The target is an exopolysaccharide biosynthesis protein from Enterobacteriaceae.

Target sequence: MKKLIIVNEVCSDNIGDHAINLGVLKILDEYNFKGISYGFDAEKKNVGPTIKKSKKESSFIRFLKFIKNKTLKNNRFYKYSLWILRNYSRVSSITKQNKGQAIIIGGGQLIQSGGTFAIAMYTWTLFSKLRNLDIYIIGVGCAEHFDRIDRFLFKRSLSRAKDILVREKSSISKIKDFFDCDVRYIPDLAYALFKQDDYNHKKDNLAIIGCTAYYVYMKNINELGLKDIMTFEQYINAWISIILDECNEHRVLLLSTTVEDAEFSRIVYNQISKNYIHLLDRIIIKDEVLPVREYIELLKTAKIVRSGRMHSLILGHISGCKCIPYNINKKIEHFSHEYLDHDASNISKSVYNSFGNAFSGDKGSK

Starting minibinder sequence: MELFEFMDKAGVPDEDIDKFFEMMALLSKYGEESEEALEVFFDGLESLIEEANSENPDPEKFRAKLEEFLRRMDAVIEKLRQ

Every structure and binding effect described here is a computer prediction, not a measurement.

What does E2V do at the start of the binder's first helix? The candidate comes out about level with the starting design, which is kept. Glutamate and valine both rest against target Y88, suggesting that this contact does not need a charge.

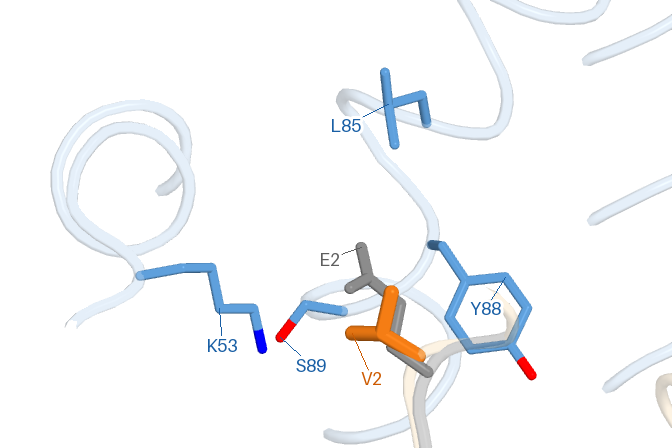
E2V is shown with the old side chain in gray, the new one in orange, and target K53, L85, Y88 and S89 in blue. Dashes in these pictures mark polar contacts in a single prediction; a bond that most other predictions lack is treated as absent in the text.

How does S28A, in the second helix, compare? The prediction hardly moves, and serine stays. Alanine keeps the contact with target F77 but has no hydroxyl to hydrogen-bond to target N75, so that bond appears dispensable.

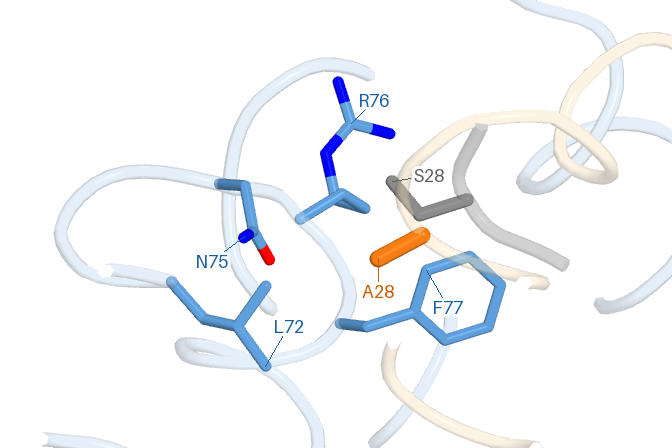
S28A is shown with target L72, N75, R76 and F77.

What happens when E46K reverses a charge in the third helix? This candidate comes out far behind in the prediction and is dropped. The glutamate forms salt bridges with target R156 and R160, hydrogen-bonds to target Y122 and lies against target L126. With lysine, the binder cannot be placed reliably, so its contacts are unknown. Repulsion from the two arginines is a plausible cause.

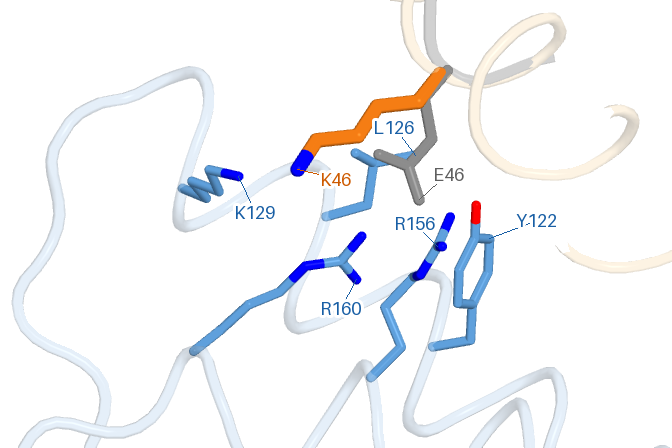
E46K, laid onto the earlier design's pose, appears with target Y122, L126, K129, R156 and R160.

What is the effect of F42A, one turn earlier in that helix? It falls behind the starting design and is not kept. Phenylalanine nestles among target Y122, F152 and L153, whereas alanine touches target F152 and R156. Removing the ring probably leaves this hydrophobic patch poorly filled.

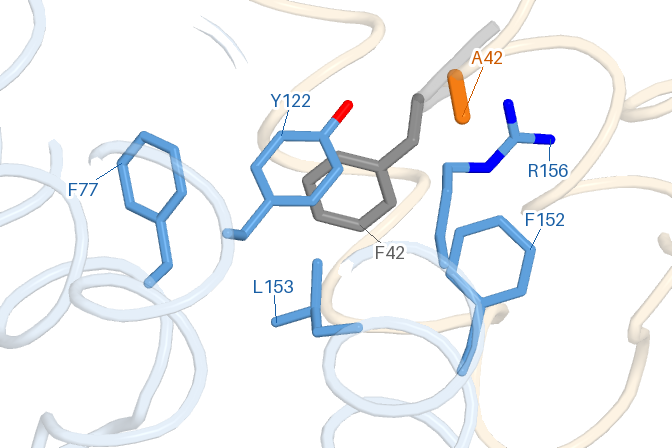
F42A is drawn among target F77, Y122, F152, L153 and R156.

Does E22I, in the second helix, make a difference? The result is roughly a tie, so glutamate remains. Isoleucine leans on target F66, which glutamate only grazes. Elsewhere, binder L3 loses target Y88 and binder E35 loses target F152, which may offset the new hydrophobic contact.

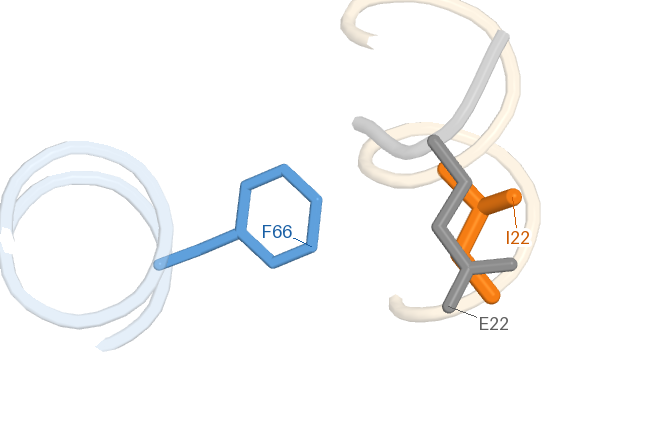
E22I is shown beside target F66.

How does F21E fare at the neighboring position? It comes out ahead in the prediction and becomes the best design so far. Phenylalanine lies against target R62, F63 and F66. Glutamate holds on to F66 and adds a hydrogen bond to target N69, while binder M24 moves from target F63 to F77. The site may suit a side chain with a nonpolar stem and a polar tip, though the repacking nearby could also contribute.

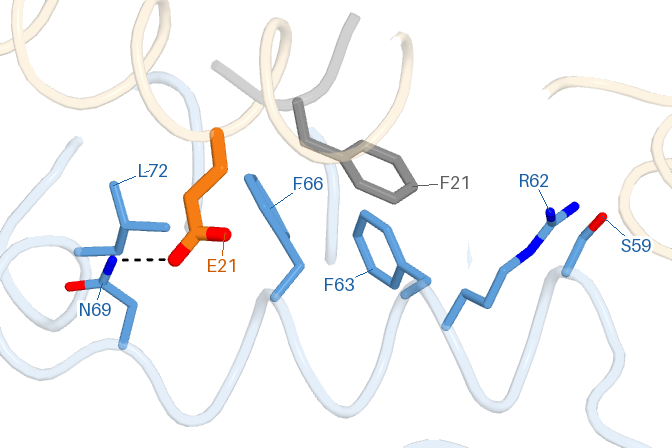
F21E appears with target R62, F63, F66, N69 and L72.

With F21E carried forward, what does F42L do in the third helix? The prediction puts it far behind the best design so far, and phenylalanine stays. Leucine still reaches target Y122, F152 and L153 and adds R156, but loses target I149 and a backbone hydrogen bond with Y122. Binder E33 also loses its salt bridge to target R148, and binder L38 its contact with that arginine. A similarly hydrophobic side chain of a different shape seems able to unsettle the surrounding interface.

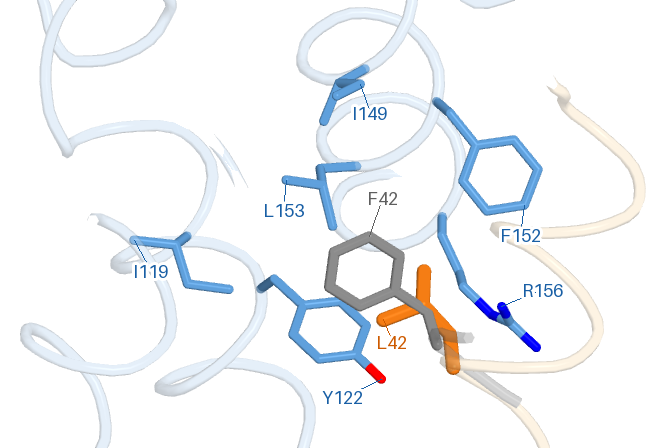
F42L is shown with target Y122, I149, F152, L153 and R156.

What if E46F puts an aromatic ring in the third helix? The candidate finishes about even with the best design so far and is not adopted. The salt bridges from this position to target R156 and R160 disappear, as does the hydrogen bond to target Y122. In a shifted pose, the ring meets target I84, Y122, T123 and L126, and binder E39 pairs with R156. These gains may compensate, so a negative charge at binder position 46 looks replaceable, even though lysine is poorly tolerated.

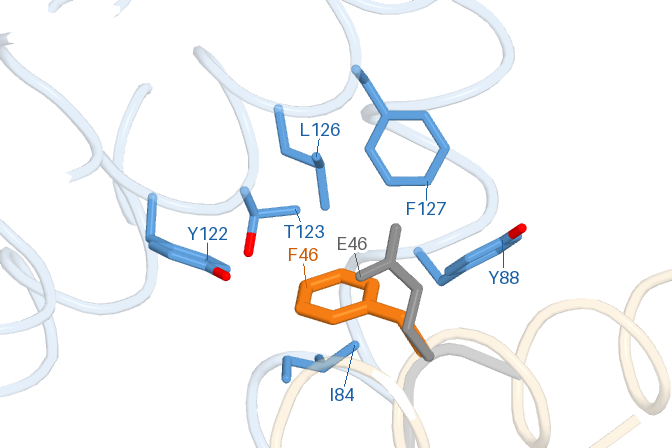
E46F, with the old binder laid onto the new pose, appears with target I84, Y88, Y122, T123, L126 and F127.

Further along the third helix, how does N53I perform? It comes out ahead and joins F21E in the best design so far. Asparagine hydrogen-bonds to target Y88, S92 and R131. Isoleucine instead fits against target Y88, F127, L130 and R131, with a backbone hydrogen bond to R131. Covering these largely nonpolar neighbors is probably worth more than the lost polar bonds, which water can also supply. The first helix adjusts too, with binder L3 reaching target L85 and binder F4 reaching target R62 and F66.

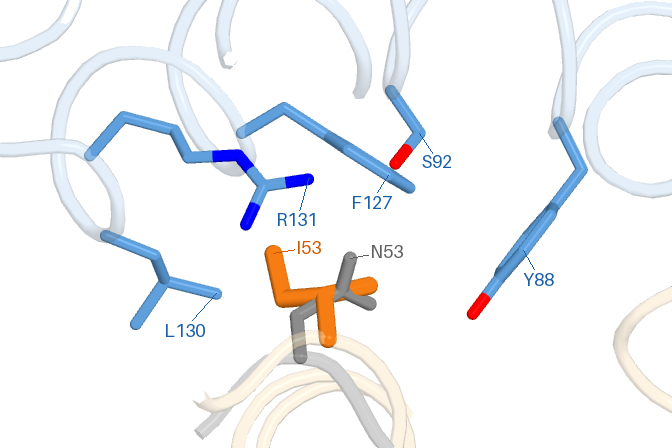
N53I is drawn among target Y88, S92, F127, L130 and R131.

What follows from L27G in the second helix? This change lands behind in the prediction and is discarded. Leucine presses against target F77, which glycine scarcely reaches, and the new contacts of binder L3 and F4 vanish. Both the missing side chain and glycine's tendency to loosen helices could be responsible.

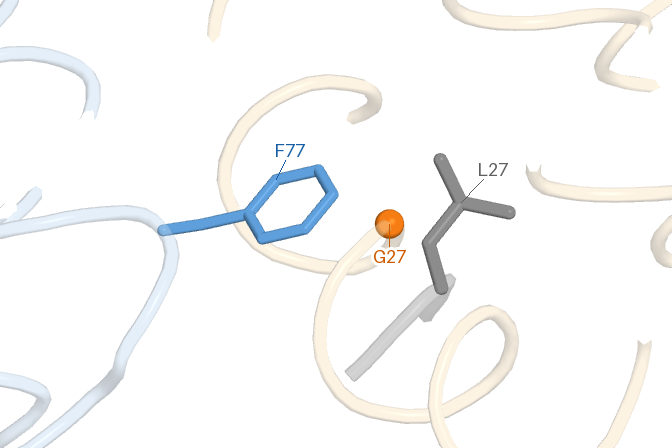
L27G, with the old binder laid onto the new pose, is shown beside target F77.

And I17Q, earlier in the same helix? It comes out behind the best design so far, so isoleucine is retained. Glutamine makes fuller contact with target R62 than isoleucine does, but binder D8 loses its salt bridge to that arginine, and binder F4 loses target R62 and F66. The new contact may come at the expense of more useful ones.

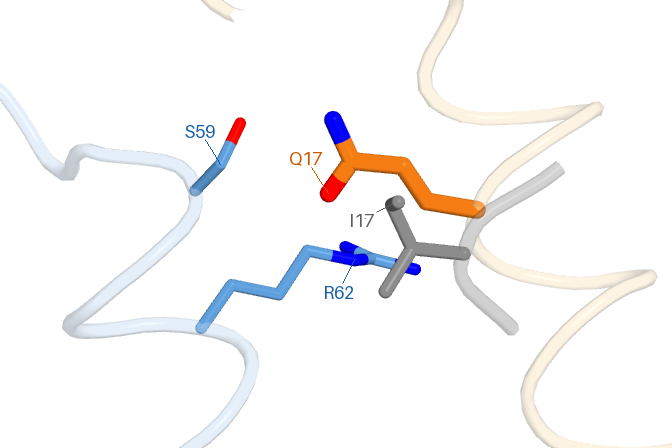
I17Q appears with target S59 and R62.

How does F42L compare now that N53I is present? This time the prediction is about level, and the change is not taken up. Leucine touches target Y122, L153 and R156, giving up target F152 and the backbone hydrogen bond with Y122. Binder E33 now keeps its salt bridge to target R148, and binder E39 gains one to R156. That may explain the milder outcome, and it suggests that a change's cost depends on the design around it.

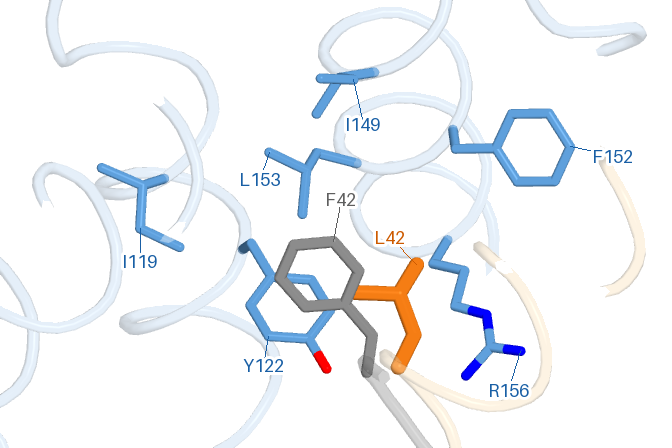
F42L is drawn with target I119, Y122, I149, F152, L153 and R156.

What comes of A25K in the second helix? Neither design clearly leads, and alanine stays. Alanine only brushes target L72 and N75, while the longer lysine settles against L72. The added contact brings no evident predicted gain.

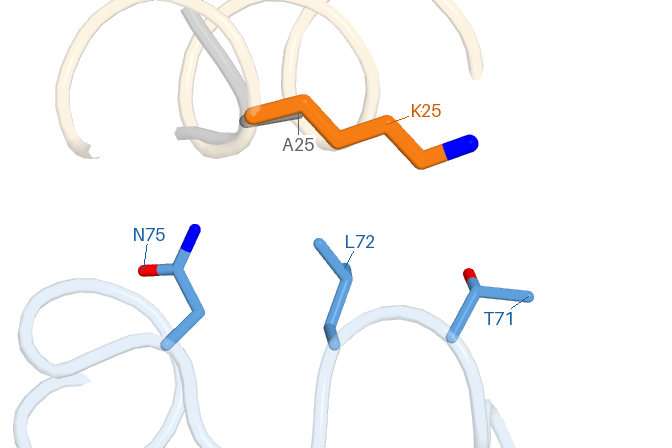
A25K is shown with target T71, L72 and N75.

The best design overall carries F21E/N53I. It comes out far ahead of the starting design in the prediction, with a confidently modelled interface.

Final sequence: MELFEFMDKAGVPDEDIDKFEEMMALLSKYGEESEEALEVFFDGLESLIEEAISENPDPEKFRAKLEEFLRRMDAVIEKLRQ

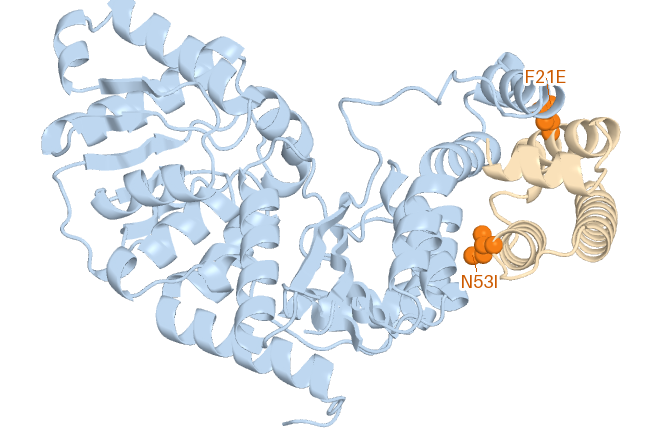
The whole final complex is shown with the target in pale blue, the binder in pale orange and the side chains changed by F21E/N53I as orange spheres.

Against this target, the predictions favor hydrophobic packing bordered by polar and acidic partners. At binder position 53 they prefer isoleucine, against target Y88, F127 and L130. At binder position 21 they prefer glutamate, which touches target F66 while hydrogen-bonding to target N69. Binder L27 is worth keeping on target F77, and binder F42 is the most dependable fit tried for target Y122, F152 and L153. Binder E46 complements target R156 and R160, although phenylalanine does about as well in a shifted pose.

The changes to avoid in the binder are lysine at 46, glycine at 27, alanine at 42, and glutamine at 17, where it appears to disturb the contacts around target R62. Leucine at binder position 42 is a risk, tolerated in the predictions only once N53I is in place.